# A helical minibinder against a Syntrophus DUF3568 protein

Target, a DUF3568 family protein from Syntrophus: MHVFRYYGLTVALSSLLFLSGCDTAVVTNGNIMGIQSGQFLYTNGYLQADYLTNLDSVWQACEQTLQDLKATNIRKDRKIASGTLKADVYDDKIVIEIVYSERDRVTVSVLAGIGGSQLAARLIHERIGKALHAMGAIKSS

Starting minibinder, 63 residues: SSPKLQRYMKMLQDVVQDYREFLEENAGNLEDEVVRSILRSMRESMQLILQFMKEEMAREAAQ

The two are predicted to dock like this:
């Protein structure tokens, strides 16, 4: 029965790609408008992005993201203007470093070992952005 | 069959599932620019994963 699910997934994915229209680009805009600002910066295995909201909201969104990923061994070190979340997702180590940069700007750096750290880290950032949206933590202009 | 390709396939399945769930949850609000941007980001993630899979398949074929 799982074979039919894989065929259905493949067909649905193909339809989505046709709807995009221009799918030759390898790298596209990964930032979520109104939630993330600036470019993703990749340094020493960490993928860094700025979030346009307060530190408490970003911290909560990161916690929710780890829970949604079914993370285990979650370790939290929260300070006044920064914090670190460490966890295991399956067998991969995840590190999320969160730093207050300025009013309504928080820098988040993600280290992930899942399937090549840059790709996995990008998917984690995407989930963080979705969590912030769901929380209503985003200010419109 | 390679472990890397299997990992990419799982990532792709997860993103497709997230896309469908987000679309359903926000079906009444598809005009919102933030919602549109999130949907675009997920489509770009799918394209990127597919690109990594194509490159890995080509690498295996060259061996």
């Amino acid at each position: 029965m799982h074979v039919f699910r894989y065929y259905g997934l493949t067909v649905a994915l193909s339809s989505l790609l046709f709807l995009s229209g221009c799918d030759t680009a390898v790298v596209t805009n990964g930032n979520i408008m109104g939630i993330q600002s600036g470019q993703f910066l990749y340094t020493n295995g960490y993928l860094q992005a700025d979030y346009l909201t307060n530190l408490d909201s970003v911290w909560q969104a990161c916690e929710q993201t780890l829970q949604d990923l079914k993370a285990t061994n979650i370790r939290k070190d929260r300070k006044i203007a920064s914090g670190t979340l460490k966890a295991d997702v399956y067998d991969d180590k995840i590190v999320i470093e969160i730093v207050y940069s300025e009013r309504d700007r928080v820098t988040v750096s993600v280290l992930a070992g899942i399937g090549g750290s840059q790709l996995a880290a990008r998917l984690i950032h995407e989930r963080i952005g979705k969590a912030l949206h769901a929380m209503g933590a985003i200010k419109s202009s | 069959s390679s472990p890397k390709l299997q990992r990419y396939m799982k990532m792709l399945q997860d993103v497709v599932q997230d896309y469908r769930e987000f679309l359903e949850e926000n079906a009444g609000n598809l005009e919102d620019e933030v919602v549109r941007s999130i949907l675009r980001s997920m489509r770009e993630s799918m394209q990127l994963i597919l690109q990594f899979m194509k490159e890995e398949m080509a690498r295996e074929a060259a061996q």

The site centred on a target helix with a hydrophobic patch (Leu119, Ala120, Leu123) beside a polar stretch (Arg122, Glu126, Arg127, Lys130, His133). Target loops around Ile32 and Tyr90 flanked it, and the binder lay against it with two helices.

All structures and binding effects here were computed, not measured, and may be mistaken. Each round changed the best design so far, called the reference. Target residues are marked as such; all others belong to the binder.

## The contact around target Met33 and His133

Round 1 changed Val16 to Leu, Glu33 to Lys and Leu50 to Ile. Only Glu33 had reached the target, grazing its Met33. The predicted binding outlook was strongly negative. No reliable pose emerged, which such sparse contacts did not explain.

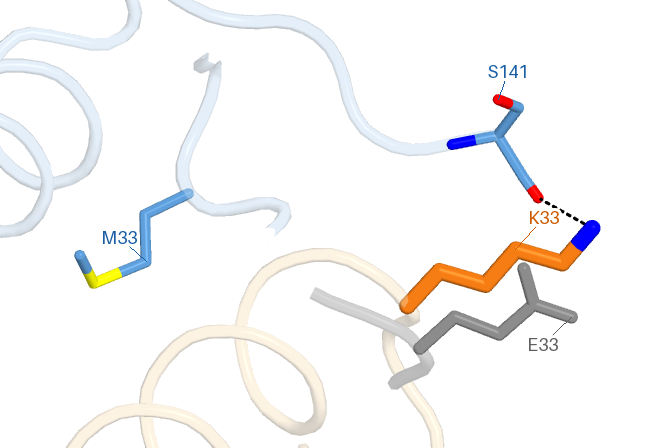
Glu33 to Lys near target Met33 and Ser141, with the old side chain gray, the new one orange and target residues blue. Throughout, dashed lines are the polar contacts of just the one model drawn; the description keeps to bonds found in a majority of the models.

Round 2 changed Phe22 to Tyr and Ile38 to Leu. Both had rested against target Lys130 and His133, and Ile38 also against target Ile32. With these in the sequence, predicted affinity was about unchanged, so the reference stayed. Tyr22 hydrogen-bonded to target His133, and Leu38 met target Ile35, Gly129 and Lys130. The pose shifted, gaining hydrogen bonds to target Ser140 but losing Ser37's to the target Met33 backbone, perhaps an even trade.

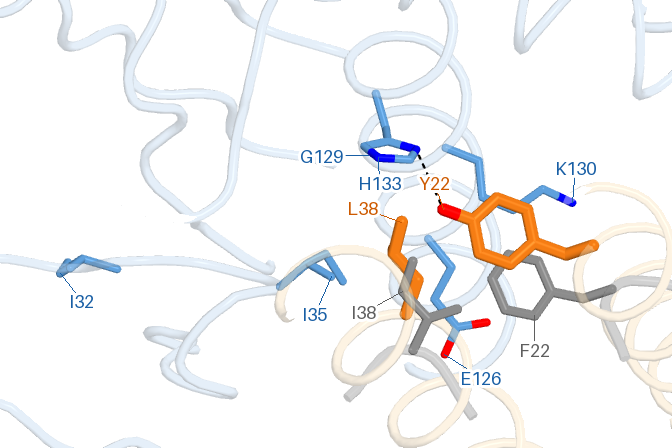
Phe22 to Tyr and Ile38 to Leu, with target Ile32, Ile35, Lys130 and His133.

## The binding face of helix 2 and its neighbours

Round 3 changed Ser45 to Trp and Ile49 to Met. Ser45 had hydrogen-bonded to target Arg122 and Glu126, and Ile49 had touched target Leu119. As modelled, this variant bound far less tightly than the reference. Its placement was uncertain, possibly because an indole could not fit the serine's polar niche.

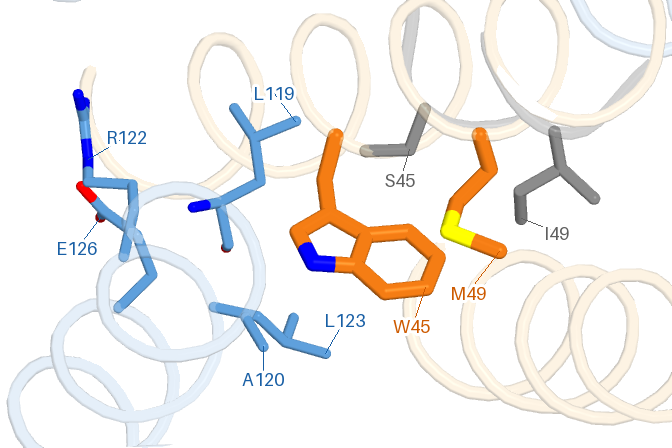
Ser45 to Trp and Ile49 to Met, with target Leu119, Arg122 and Glu126.

Round 4 changed Glu33 to Ala and Ile38 to Val. Glu33 had brushed target Met33, while Ile38 had nestled among target Ile32, Lys130 and His133. The pair pushed predicted binding sharply downward. No dependable pose remained; valine may have been too short to fill the space.

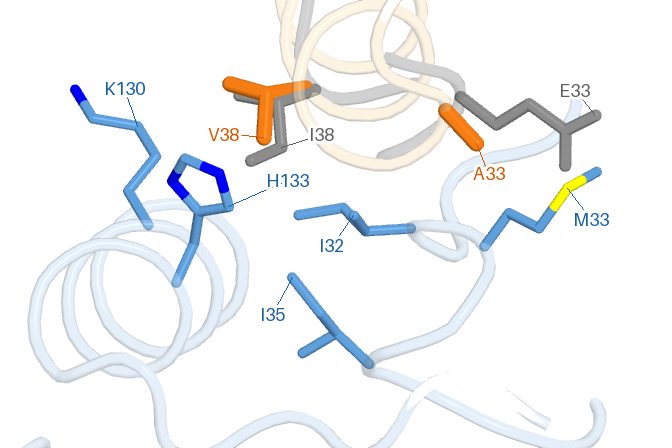
Glu33 to Ala and Ile38 to Val on the earlier pose, with target Ile32, Met33 and Lys130.

Round 5 changed Ile38 to Trp, in that same space, and Phe52 to Arg, where the ring had covered target Leu119. This rendered the binder far less potent in predicted binding. It could not be placed reliably, which might reflect crowding by tryptophan, a charge against leucine, or both.

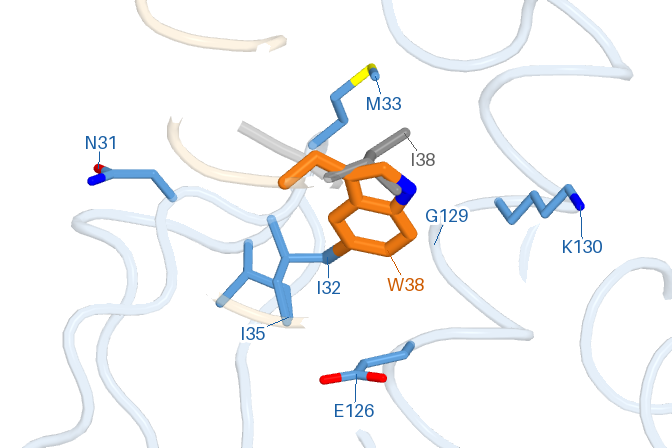
Ile38 to Trp, with target Ile32, Ile35, Glu126 and Lys130.

Round 6 changed Val15, Ile49 and Phe52 each to Leu. Val15 had touched target Leu123, and the other two target Leu119. The computed outlook for binding was very poor. The pose became uncertain although all three stayed hydrophobic, suggesting that shape mattered on this patch.

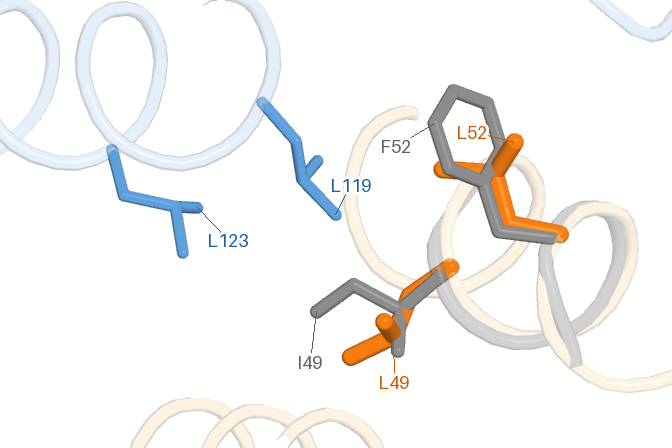
Ile49 to Leu and Phe52 to Leu on the earlier pose, with target Leu119 and Leu123.

Round 7 changed Phe22 to Tyr, Ile38 to Leu and Glu60 to Ile. The first two had lain against target Lys130 and His133; Glu60 had no lasting contact. Once all three were in, predicted affinity was higher, and this design became the reference.

Tyr22's hydroxyl again allowed a hydrogen bond to target His133, while Leu38 now kept the isoleucine's partners. Met11 and Leu48 left target Leu119, the latter for target Arg122. Only Ile60 distinguished this variant from round 2, yet it made no steady target contact, so its contribution was unexplained.

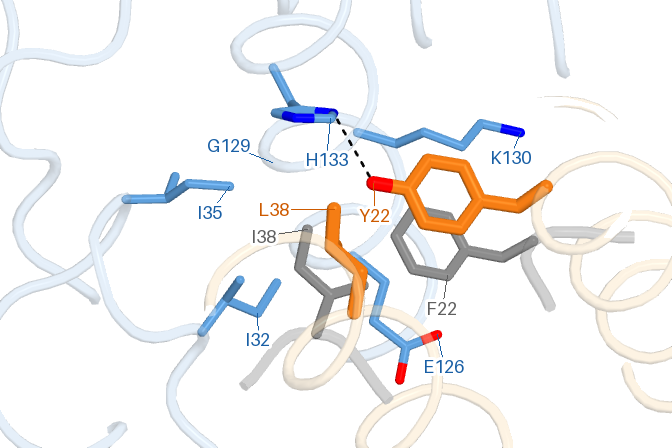
Phe22 to Tyr and Ile38 to Leu, with target Ile32, Glu126, Lys130 and His133.

## The flanking target loops

Round 8 changed Arg7 to Phe and Asn26 to Leu, both in helix 1. Arg7 had formed a salt bridge with target Asp92, and Asn26 had skimmed target His133. The variant was expected to bind much more weakly than the reference. It lacked a convincing pose, plausibly because phenylalanine could not replace the charge pair.

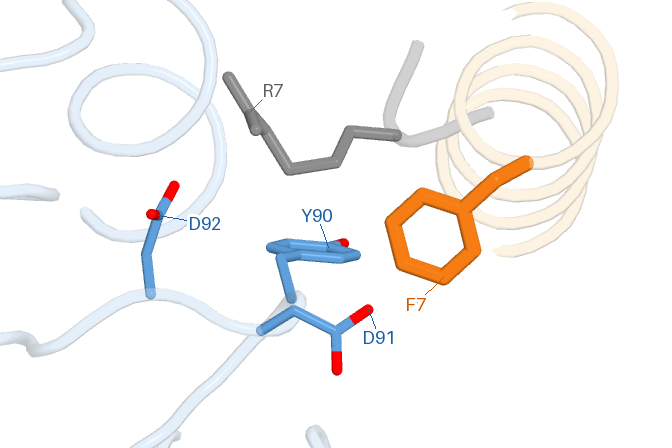
Arg7 to Phe on the earlier pose, with target Tyr90, Asp91 and Asp92.

Round 9 changed Asp14 to Ile, Leu38 to Trp and Leu48 to Tyr. Asp14 had hydrogen-bonded to target Tyr90, Leu38 had sat among target Ile32, Lys130 and His133, and Leu48 against target Arg122. Together they drove modelled binding far downward. No clear pose survived. As in round 5, Trp38 may have been too bulky, though Ile14 also removed a polar group.

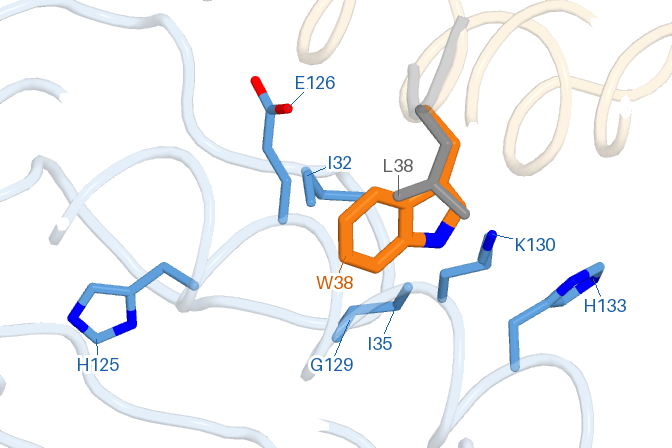
Leu38 to Trp on the earlier pose, with target Ile32, Lys130 and His133.

Round 10 changed Ser37 to Trp and Ser45 to Asp. Ser37 had hydrogen-bonded to the target Met33 backbone, and Ser45 to target Arg122 and Glu126. The changes made the design a much weaker predicted binder. Its position was unresolved: tryptophan may have crowded the loop, and aspartate may have repelled target Glu126.

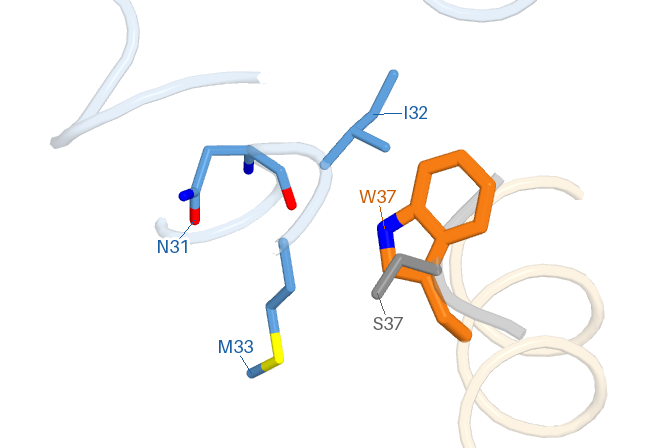
Ser37 to Trp on the earlier pose, with target Asn31, Ile32 and Met33.

Round 11 changed Met11 to Lys and Asp32 to His. Met11 had lain among target Tyr90, Ala120 and Leu123; Asp32, in the binder's loop, had just reached target His133. The binding forecast was strongly negative. No trustworthy pose was found, perhaps because lysine put a charge into hydrophobic surroundings.

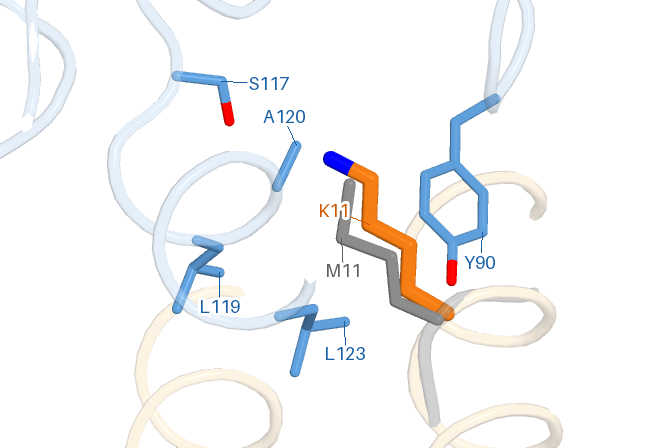
Met11 to Lys on the earlier pose, with target Tyr90, Ala120 and Leu123.

Round 12 changed Lys10 to Thr and Arg40 to Gln, which had lightly touched target Tyr90 and Met33, respectively. With both in place, computed affinity was lower. Neither new residue held a contact, although Met11 regained target Leu119 and Asp32 bonded to target Ser140. Losing positive charge near target Asp91 and Asp92 may have contributed.

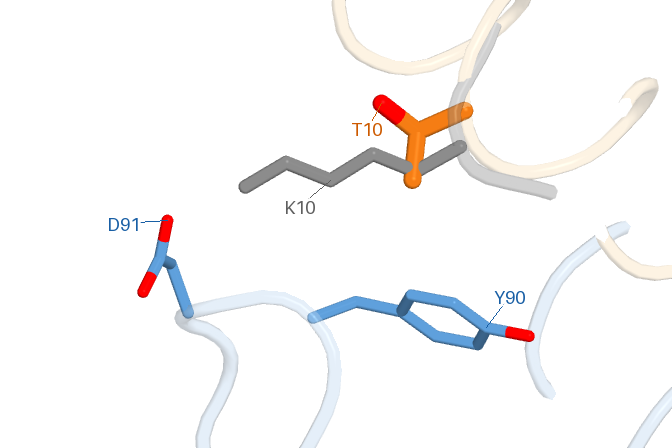
Lys10 to Thr, with target Tyr90 and Asp91.

## Along the central target helix

Round 13 changed Asp18 to Tyr and Ser45 to Val. Asp18 had formed salt bridges with target Arg127 and Lys130, and Ser45 hydrogen bonds with target Arg122 and Glu126. This variant was predicted to hold the target far less tightly than the reference. It had no reliable pose; valine's lack of a hydroxyl was one plausible cause.

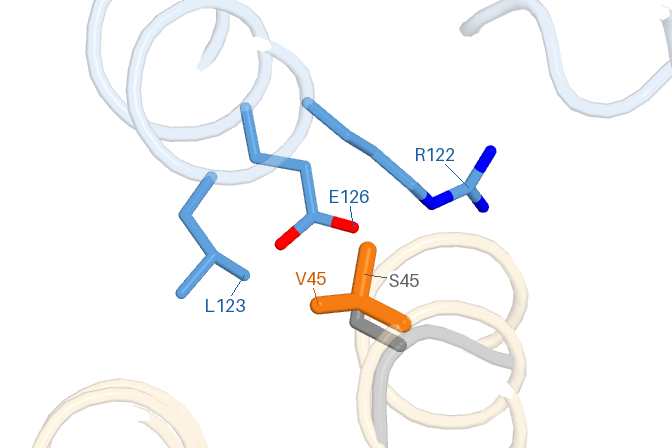
Ser45 to Val on the earlier pose, with target Arg122, Leu123 and Glu126.

Round 14 changed Arg7 to Leu, Lys10 to Val and Ser41 to Glu. Their respective target partners had been Asp92, Tyr90 (faintly) and Glu126. The set sent expected binding steeply downward. The pose was uncertain, possibly because a salt bridge was gone and a carboxylate now faced target Glu126 in place of a hydrogen-bonding serine.

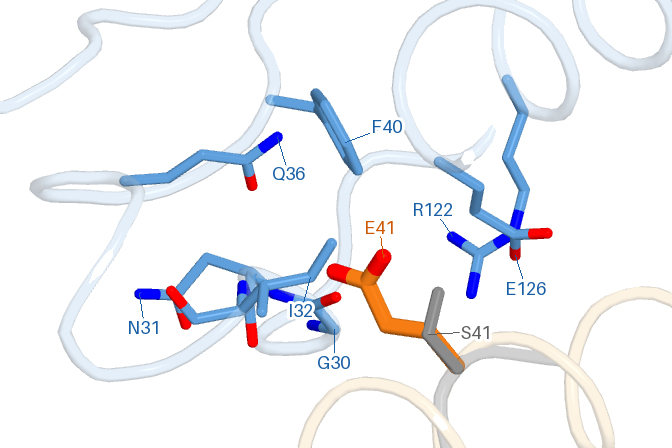
Ser41 to Glu on the earlier pose, with target Ile32, Arg122 and Glu126.

Round 15 changed Ile49 to Tyr and Phe52 to Lys, both of which had leaned on target Leu119. This left the binder far less potent in modelled binding. No convincing placement emerged, and the more polar side chains probably suited the leucine poorly.

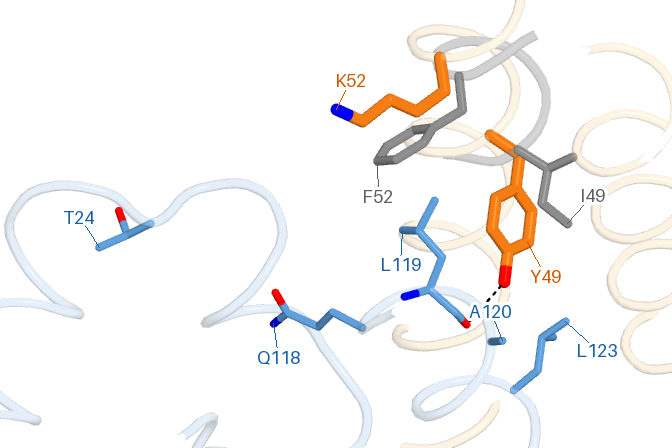
Ile49 to Tyr and Phe52 to Lys, with target Leu119, Ala120 and Leu123.

Round 16 changed Lys4 to Arg, Val15 to Leu and Phe52 to Ala. Lys4 had no regular partner, Val15 had touched target Leu123, and Phe52 target Leu119. The predicted binding outlook was negative. Arg4 stayed free and Leu15 kept target Leu123. Ala52 no longer reached target Leu119, a likely cost even though Met11 and Leu48 moved onto it. Because the pose survived here, Ile49 to Leu became a stronger suspect in round 6.

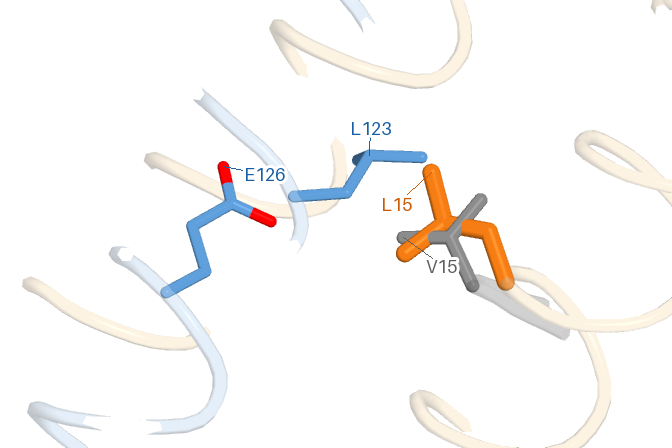
Val15 to Leu, with target Leu123 and Glu126.

Round 17 changed Ser41 to Gln and Ser45 to Thr. Both serines had hydrogen-bonded to target Glu126, and Ser45 also to target Arg122. Once they were replaced, predicted affinity was far lower. The pose became unreliable although both new residues could form hydrogen bonds, suggesting that space was tight.

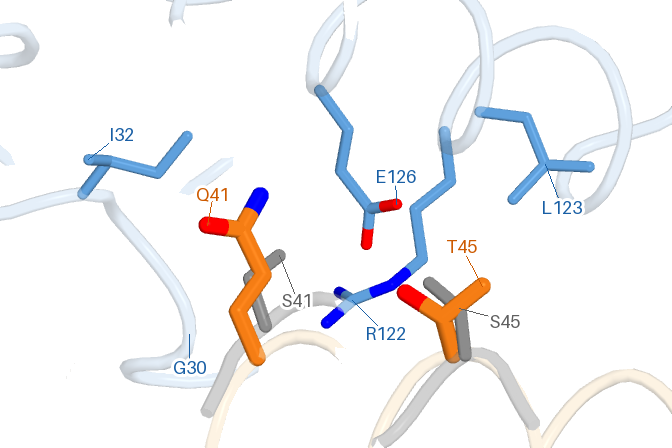
Ser41 to Gln and Ser45 to Thr on the earlier pose, with target Ile32, Arg122 and Glu126.

Round 18 changed Lys10 to Arg and Asp18 to Met. Lys10 had grazed target Tyr90, and Asp18 had paired with target Arg127 and Lys130. The variant was predicted to bind far more tightly than the reference, and replaced it.

Arg10 formed a salt bridge with target Asp91, and Met18 lay across target Glu126, Arg127 and Lys130. Glu25 took over the bridge to target Lys130, Asp32 hydrogen-bonded to target Ser140, and Leu38 met target Glu126. Arginine's reach and methionine's fit against the carbon stems of charged side chains may both have helped; neither change was tested alone.

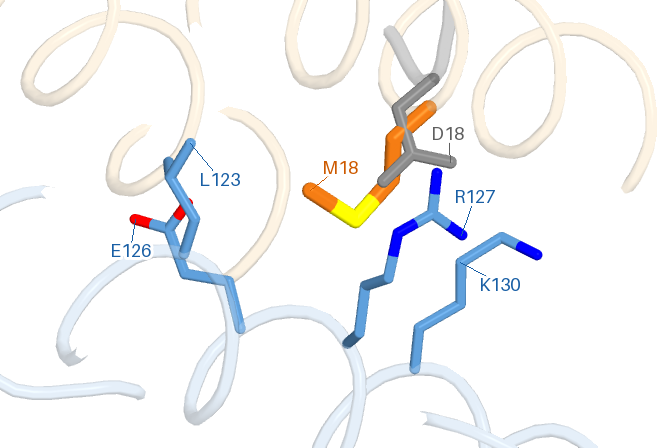
Asp18 to Met, with target Leu123, Glu126, Arg127 and Lys130.

## The whole interface

The best design came from round 18 and carried Lys10 to Arg, Asp18 to Met, Phe22 to Tyr, Ile38 to Leu and Glu60 to Ile. Its interface was modelled with confidence, and its predicted binding was far better than at the start.

Final sequence: SSPKLQRYMRMLQDVVQMYREYLEENAGNLEDEVVRSLLRSMRESMQLILQFMKEEMARIAAQ

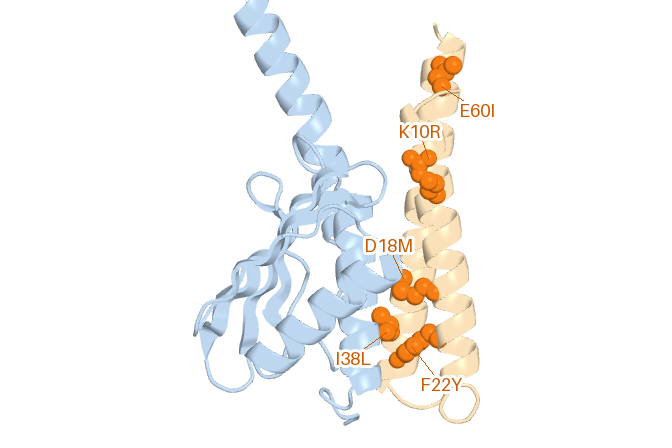
The final complex, with the target pale blue, the binder pale orange and side chains that differ from the start as orange spheres.

Since changes came in groups, the preferences at single positions remained inferences. The predictions favored small serines at 41 and 45 against target Arg122 and Glu126, and at 37 against the target Met33 backbone. They favored hydrophobic cover of target Leu119 and Leu123 by Met11, Val15, Ile49 and Phe52, and arginines at 7 and 10 facing the target's acidic loop. Around target Lys130, they favored flexible Met18, hydrogen-bonding Tyr22 and a medium aliphatic residue, Leu or Ile, at 38.

They disfavored variants that enlarged the serines, put charges on the hydrophobic patch, removed Arg7, replaced Ile49 or Phe52, or placed Val or Trp at 38.